# Shaping a nanobody interface against XisI

Target, the XisI protein of an Anaerolineae bacterium: MDRLAEIVKREVFWYAGEGLGVELVPLANDQKQVYAIAVVDAPTPKQPPELMIMARVKGDRVIVEADTTDRPLVDALVAAGIPRDKIVLAYAGEPIPEGA

Starting nanobody: QVQLVESGGGLVQPGGSLRLSCAASGFASSFEYSILVGWFRQAPGQGLEAVAAIRRRGDRTYYADSVKGRFTISRDNSKNTLYLQMNSLRAEDTAVYYCAAARLSSDGPNRFKDYWGQGTLVTVSS

Predicted structure:
Amino acid sequence: MDRLAEIVKREVFWYAGEGLGVELVPLANDQKQVYAIAVVDAPTPKQPPELMIMARVKGDRVIVEADTTDRPLVDALVAAGIPRDKIVLAYAGEPIPEGA
Amino acid sequence: QVQLVESGGGLVQPGGSLRLSCAASGFASSFEYSILVGWFRQAPGQGLEAVAAIRRRGDRTYYADSVKGRFTISRDNSKNTLYLQMNSLRAEDTAVYYCAAARLSSDGPNRFKDYWGQGTLVTVSS
Repeated sequence: MDRLAEIVKREVFWYAGEGLGVELVPLANDQKQVYAIAVVDAPTPKQPPELMIMARVKGDRVIVEADTTDRPLVDALVAAGIPRDKIVLAYAGEPIPEGA
Repeated sequence: QVQLVESGGGLVQPGGSLRLSCAASGFASSFEYSILVGWFRQAPGQGLEAVAAIRRRGDRTYYADSVKGRFTISRDNSKNTLYLQMNSLRAEDTAVYYCAAARLSSDGPNRFKDYWGQGTLVTVSS
């Protein structure tokens, strides 16, 4: 796993947890460099799961596809040393650069 | 310093209606950033039952089978307030009703926290 993907995975997976009848389930596809947190009702499904966070690495950039947290992932990624201009907030309408 | 305060409970006849409110204070952000907000109830001598819940921004709702079609959960994020409209009330709806929220906290090692109100009594009786 490359260093950018390692940072993104670590920062996304920080959000994993459980309580009050929900589970925040970490999901990864390391080959595609996609990392996410799903909100799942526990112990019994009551509503469909949803993505709280989804980020992927594309070339030297991080694309944040979803973030509905009150601790924005982008702030954590910058604090971990990823330059802000390498982070694309797709959920907020920022354009995703084409290709490498 | 986070407080959830319920109101609107009381005595009502079967077939009647009540609207519960839950006001939140001390949150750095509104209810809309909570992972889940909801209403739970406990009848005398019974365990806690999840009644209705909203995940994130009001777009997904849950209702217990016993209340579907009679109860409606909603929230007003601008007032930081959660509501439960209870219609066609039955004696078995008698319980203390609690407002609760689950959210991430940025203020320390405990990133997931549950917040609970003190409860409001609903009595459905002839």

The target site combines a hydrophobic strand surface (V22, L24, V39, M52) with a loop bearing L20 and the helical residues W14 and Y15. Its polar features include the acids D41, E50 and D70 and the loop residues K46 and Q47. The nanobody meets it with all three binding loops, CDR1 to CDR3, and part of its framework.

All structures and binding effects described here are computed predictions, not measurements. Numbering is sequential along each chain and follows no antibody scheme. Replacements are always in the binder, and each variant is built from and compared with the baseline, the best design so far.

## CDR2 and the target's K46–E50 stretch

The variant R60→Y + Y62→P changes an arginine that rests on target P48 and a tyrosine that lies against target K46 and Q47. It is predicted to weaken binding. No reliable pose emerges, so the cause is uncertain, although proline may distort the backbone at the end of CDR2.

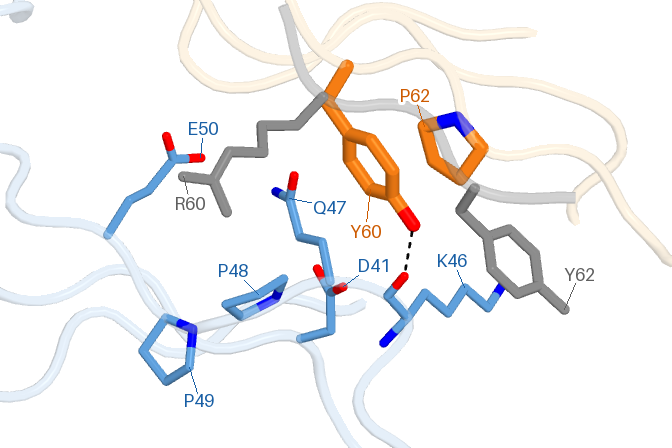
R60→Y + Y62→P near target K46, Q47 and P48, with old side chains in gray, new ones in orange and target residues in blue. Throughout, dashed lines are the polar contacts of just the one model drawn; the description keeps to bonds found in a majority of the models.

In R56→Y + Y62→Q, the same tyrosine changes along with an arginine touching target E50 and T68. Predicted binding is about the same, and the baseline stays. Binder Y56 keeps the arginine's partners while Q62 keeps only target K46, suggesting some freedom at both positions. Binder R111 also loses its hydrogen bonds to the target backbone without evident cost.

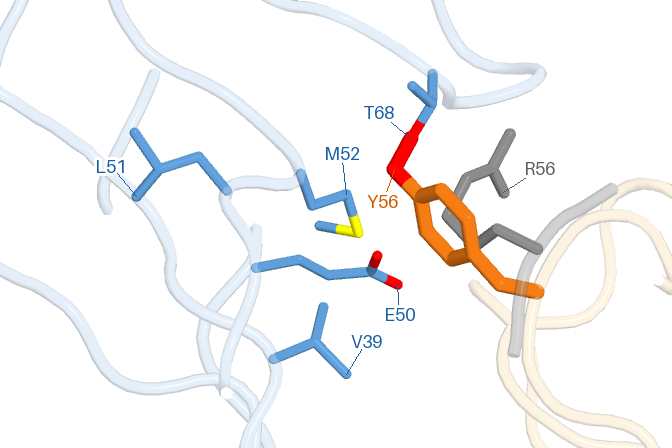
R56→Y beside target E50, M52 and T68.

## CDR3 at target W14 and L20

Y62→Q + R111→W repeats the glutamine and replaces an arginine that lies on target W14 and hydrogen-bonds to the backbone of W14 and A16. The pair is predicted to weaken binding, and the complex cannot be modelled with confidence. Because the glutamine is tolerated in the preceding variant, the bulky tryptophan is the likelier cause.

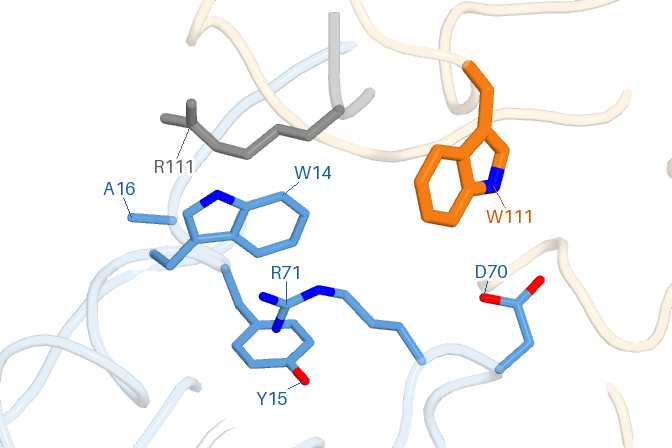
R111→W, laid onto the earlier design's pose, near target W14, Y15 and A16.

A102→I + F112→Q alters an alanine against target L20 and a phenylalanine against target E18, G19, V22 and L24. Weaker binding is predicted, with no dependable pose. Trading an aromatic ring for a polar amide plausibly costs hydrophobic packing, but the isoleucine may also contribute.

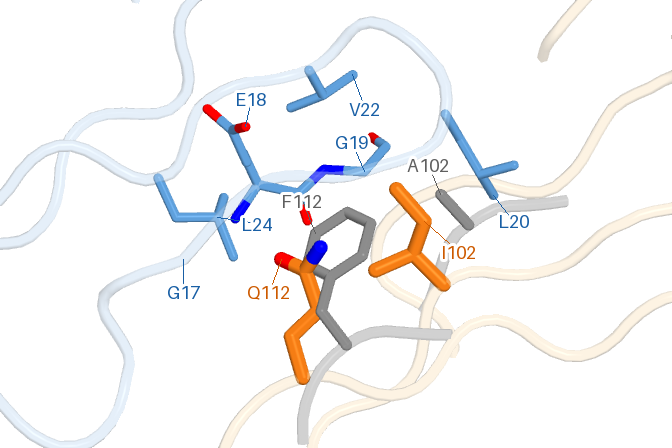
A102→I + F112→Q with target G19, L20, V22 and L24.

A100→D + R111→K changes another alanine on target L20, together with the arginine at target W14. Predicted binding hardly moves, and neither replacement is kept. The binder shifts: D100 has no lasting contact, and its L36 and F40 leave target L20. K111 still bonds to the target W14 backbone, and new packing elsewhere, including binder R57 on target E50, may offset the losses.

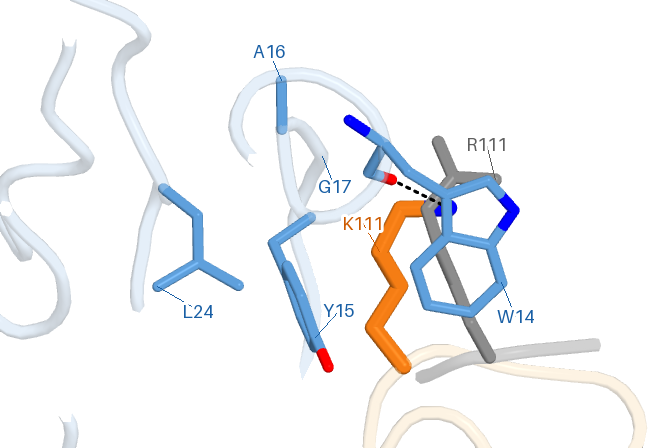
R111→K beside target W14, Y15 and A16.

## Around target L20 and P48

L36→A + R60→S shortens side chains that touch target L20 and P48, respectively. This is predicted to weaken binding and leaves the pose unresolved. Lost hydrophobic cover for target L20 is one possible reason.

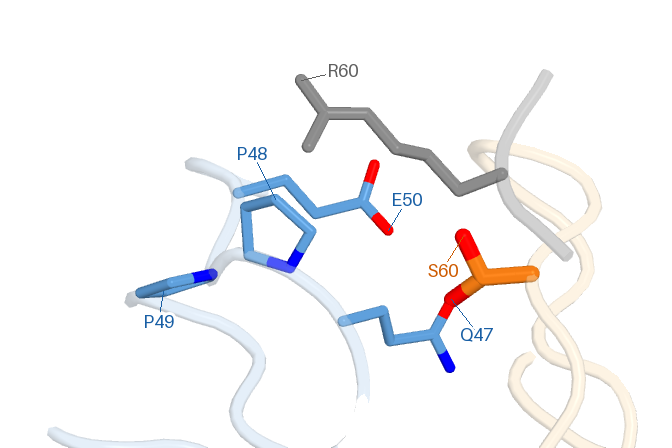
R60→S near target Q47, P48 and E50.

R55→Q + R60→Y removes the arginine on target P48 and another with a wider network. Binder R55 forms a salt bridge with target D41, lies against V39 and Q47, and bonds to the backbone of V39 and P48. Binding is predicted to weaken, and no trustworthy pose is found. Glutamine cannot supply the salt bridge, but Y60 also appears in an earlier weakened variant, so either could be responsible.

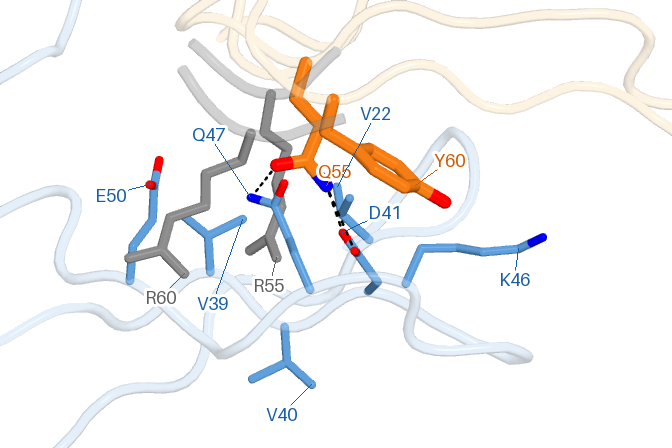
R55→Q + R60→Y among target V39, D41, Q47 and E50.

R60→S + A102→L changes the arginine on target P48 and an alanine on target L20. The variant is predicted to strengthen binding and becomes the baseline. Binder L102 reaches both G19 and L20 of the target, whereas S60 only grazes Q47 and E50. Binder F112 meanwhile exchanges target E18 and G19 for Y15 and G17. Leucine probably fills space that alanine leaves open. Since S60 is compatible with a gain here, the earlier loss with L36→A + R60→S now points toward the removal of L36.

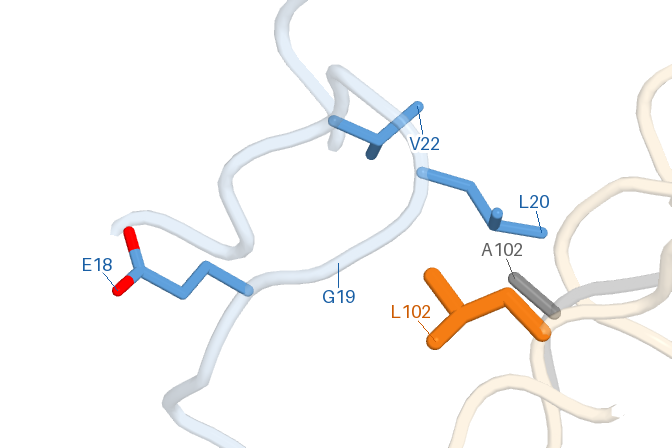
A102→L beside target G19, L20 and V22.

## The strand surface and its acidic border

In A28→R + I35→P, the alanine has no consistent partner, and the isoleucine sits on target L24 and M52. Stronger binding is predicted, and both replacements carry forward. Binder R28 lies against target D70 and R71, P35 covers L24 and V39, and binder F112 picks up target M52. The longer reach of arginine and the compact, nonpolar proline ring may together outweigh the loss of the hydrogen bond from binder S29 to target D70.

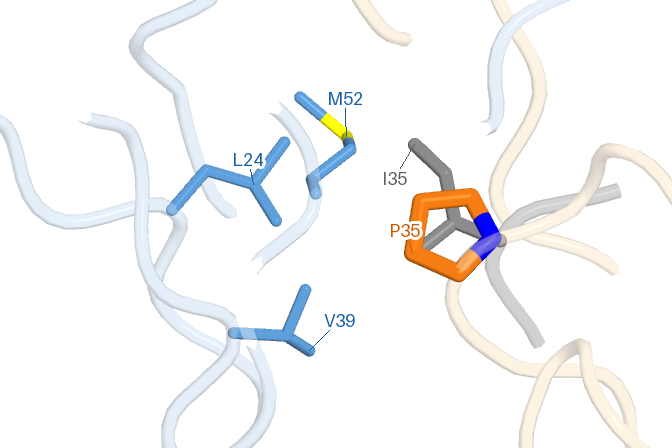
I35→P with target L24, V39 and M52.

G58→S + F112→W replaces a glycine without stable contacts and the phenylalanine now touching target Y15, L24 and M52. It is predicted to strengthen binding, giving a new baseline. Binder S58 hydrogen-bonds to target E50 through both backbone and side chain, and the neighboring R57 backbone joins in. Binder W112 stays on target L24 and M52 and bonds to the Y15 backbone. Tryptophan seems well suited here because it offers a hydrophobic face and an NH donor, although either replacement could account for the gain.

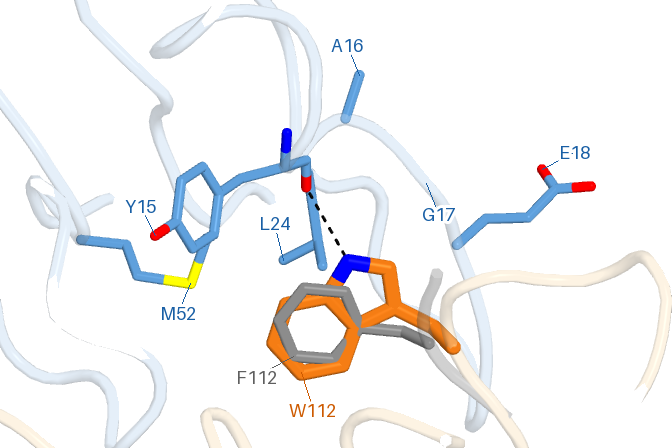
F112→W among target Y15, L24 and M52.

P35→R + Y62→E puts charges in place of the proline on target L24 and V39 and the tyrosine on target K46 and Q47. The prediction is weaker binding. Binder R35 gains a salt bridge to target E50 and hydrogen bonds to T68, but leaves L24 and V39, while binder R57 loses its bond to E50. E62 touches only target K46. The new polar contacts apparently fail to repay the ones they displace.

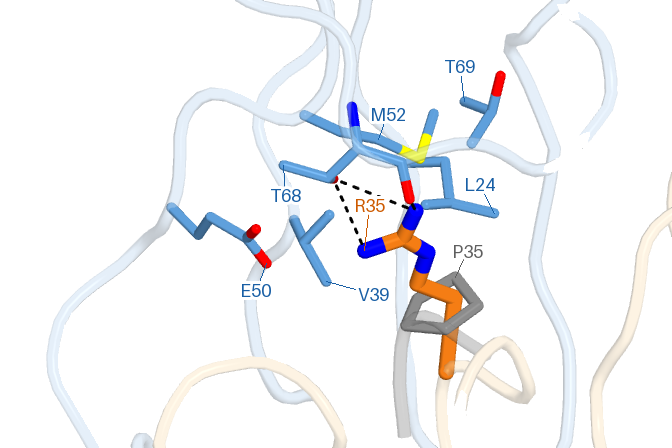
P35→R with target L24, V39, E50 and T68.

R28→T + R103→S removes one arginine lying against target D70 and R71 and another salt-bridged to D70. Predicted binding is essentially unchanged, so the baseline stands. T28 merely brushes target D70, and S103 makes no regular contact. These charges may add little because water competes well for exposed ionic groups.

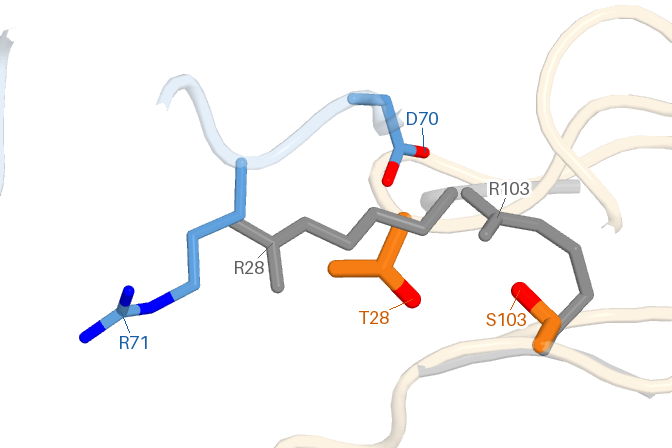
R28→T + R103→S near target D70 and R71.

P35→G + R56→S trims the proline on target L24 and V39 and the arginine on target T68. This is predicted to weaken binding. Both new residues make only glancing contact, and the backbones of binder R57 and S58 lose their bonds to target E50. Reduced packing and greater flexibility may leave the loops less well positioned.

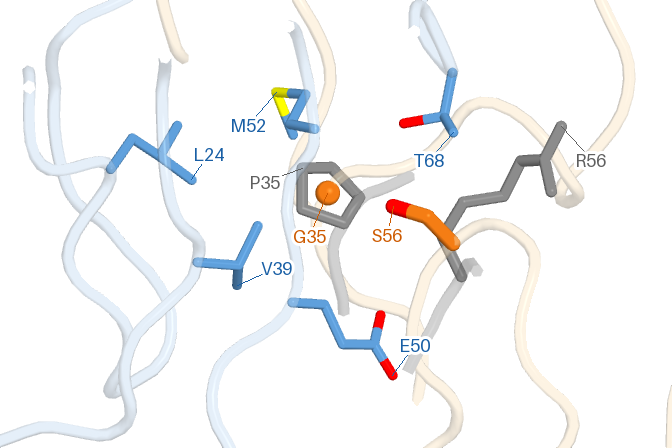
P35→G + R56→S with target L24, V39, E50 and T68.

## The target's W14 helix and D70 loop

R111→F + W112→L replaces the residues that bond to the backbone of target W14 and Y15 and cover W14, L24 and M52. The variant is predicted to weaken binding greatly. The binder moves to a different pose, in which F111 has no settled partner and L112 only skims target D70. Neither new side chain can donate a hydrogen bond, and hydrophobicity alone seems insufficient to seat this part of CDR3.

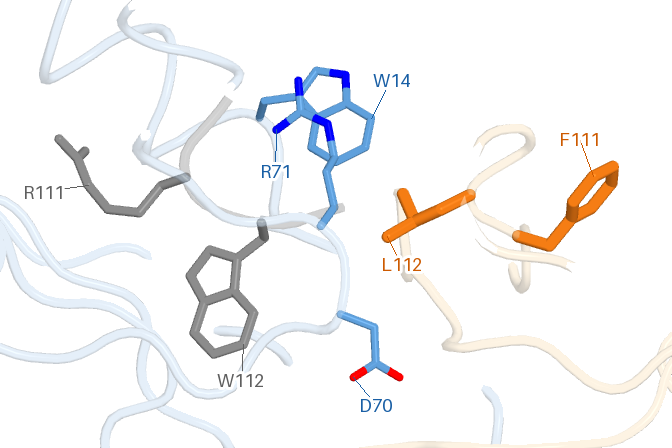
R111→F + W112→L, with the old binder laid onto the new pose, near target W14, D70 and R71.

R28→Y + T61→F introduces rings in place of the arginine at target D70 and R71 and a threonine that scarcely reaches target Q47. No clear change in binding is predicted, and the baseline is retained. Each ring keeps its predecessor's contacts, again suggesting that position 28 needs no positive charge.

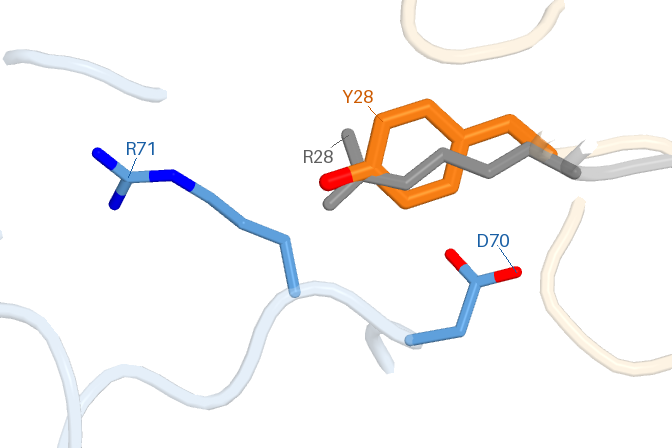
R28→Y beside target D70 and R71.

Y33→S + R111→K changes the tyrosine on target T69 and D70 and the arginine on target W14. Binding is predicted to weaken. K111 preserves the packing and backbone bond at target W14, but S33 loses T69. As lysine is tolerated in an earlier variant, the missing tyrosine ring is the more probable cause.

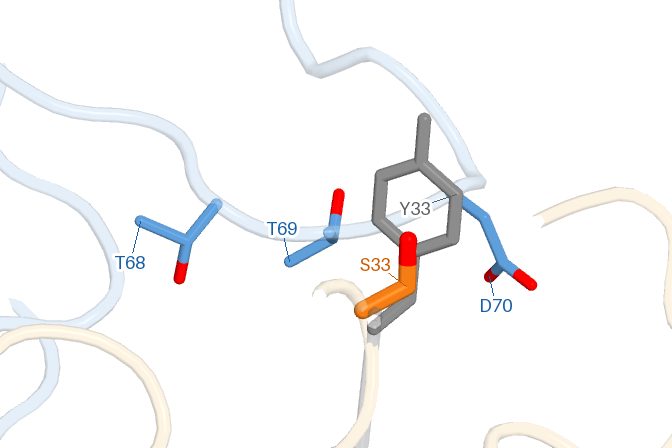
Y33→S near target T68, T69 and D70.

P35→I + R111→S restores isoleucine in place of the proline on target L24 and V39 and shortens the arginine at target W14. Much weaker binding is predicted. The local contacts do not explain so large a loss: I35 covers target L24, V39 and M52, and S111 bonds to the backbone of target W14 and A16. The cost may lie elsewhere, since binder R28 loses contact with target D70, and binder R55 and R57 lose interactions with target E50.

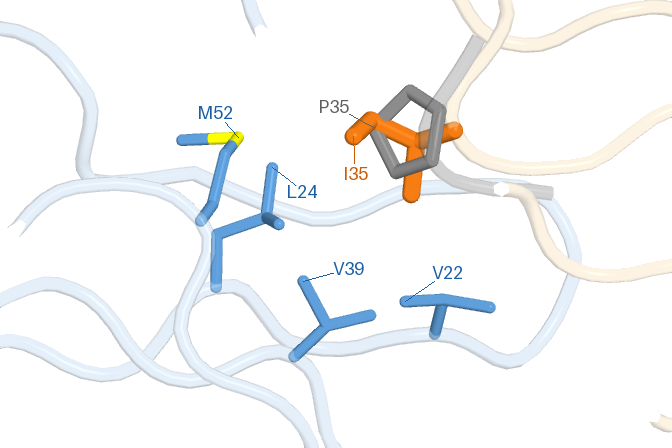
P35→I with target L24, V39 and M52.

## Polar contacts at target Q47 and L20

S60→T + D114→S alters a serine whose backbone bonds to target Q47 and an aspartate that touches target G19 and L20 and bonds to the L20 backbone. Predicted binding stays level, and the variant is set aside. T60 and S114 still touch target Q47 and L20, respectively, but without those hydrogen bonds, which therefore appear dispensable.

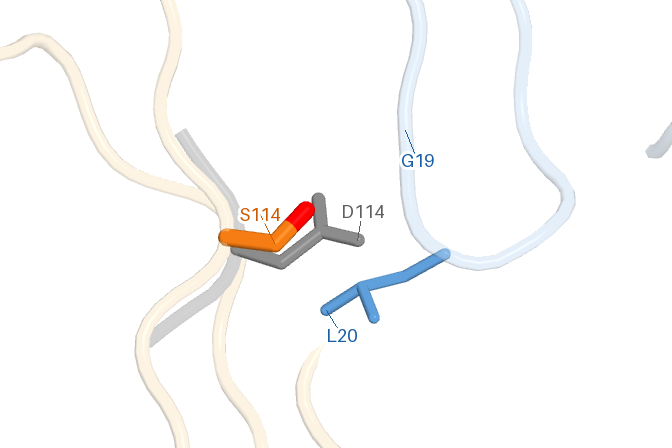
D114→S beside target G19 and L20.

S60→R + T61→N changes the same serine and the threonine at the fringe of target Q47. The predicted effect is negligible, and the baseline holds. Both new residues touch the target only lightly, and binder S58 loses its side-chain bond to target E50. That arginine returns at no apparent cost suggests that L102 drives the earlier gain from R60→S + A102→L.

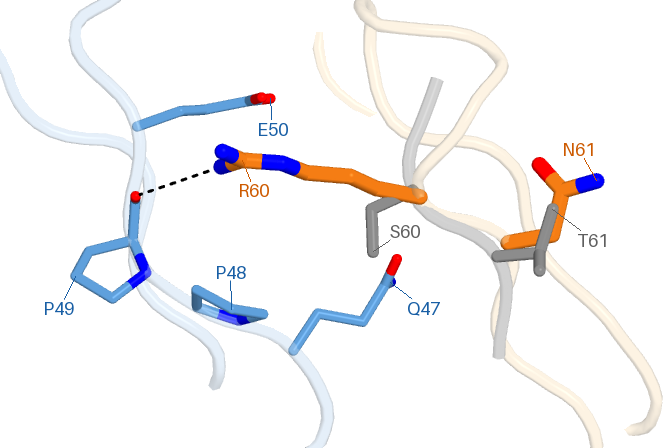
S60→R + T61→N near target Q47, P48 and E50.

## The interface as a whole

The best design carries A28→R + I35→P + G58→S + R60→S + A102→L + F112→W. It is predicted to bind far more strongly than the starting nanobody, with moderate confidence in the modelled interface.

Final nanobody: QVQLVESGGGLVQPGGSLRLSCAASGFRSSFEYSPLVGWFRQAPGQGLEAVAAIRRRSDSTYYADSVKGRFTISRDNSKNTLYLQMNSLRAEDTAVYYCAALRLSSDGPNRWKDYWGQGTLVTVSS

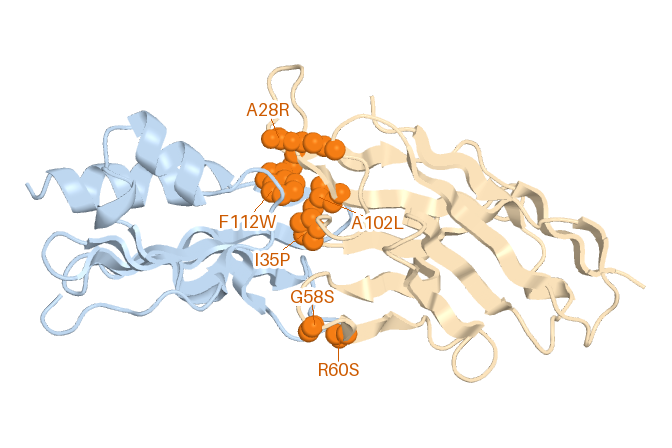
The final complex, with the target in pale blue, the binder in pale orange and side chains that differ from the start as orange spheres.

The predictions favor hydrophobic cover at two places. Target L20 is surrounded by binder L36, F40, A100, L102 and W116, while target L24, V39 and M52 are met by a compact proline at 35 and a tryptophan at 112, which also bonds to the target backbone. Nearby, they favor a long, positively charged donor at 111 against target W14 and a tyrosine at 33 against T69 and D70. In CDR2, they favor keeping R55 paired with target D41, and a serine at 58 in a loop whose backbone bonds to target E50.

Binder positions 28, 60, 61, 103 and 114 appear more forgiving. The changes to avoid, on these predictions, are shrinking 33 or 36, placing glycine or arginine at 35, putting proline or glutamate at 62, using an aromatic residue or serine at 111, and removing the aromatic ring at 112. Glutamine at 55 and tyrosine at 60 are also suspect. Each of these preferences is inferred from paired replacements, but together they favor close packing and backbone hydrogen bonds over additional salt bridges.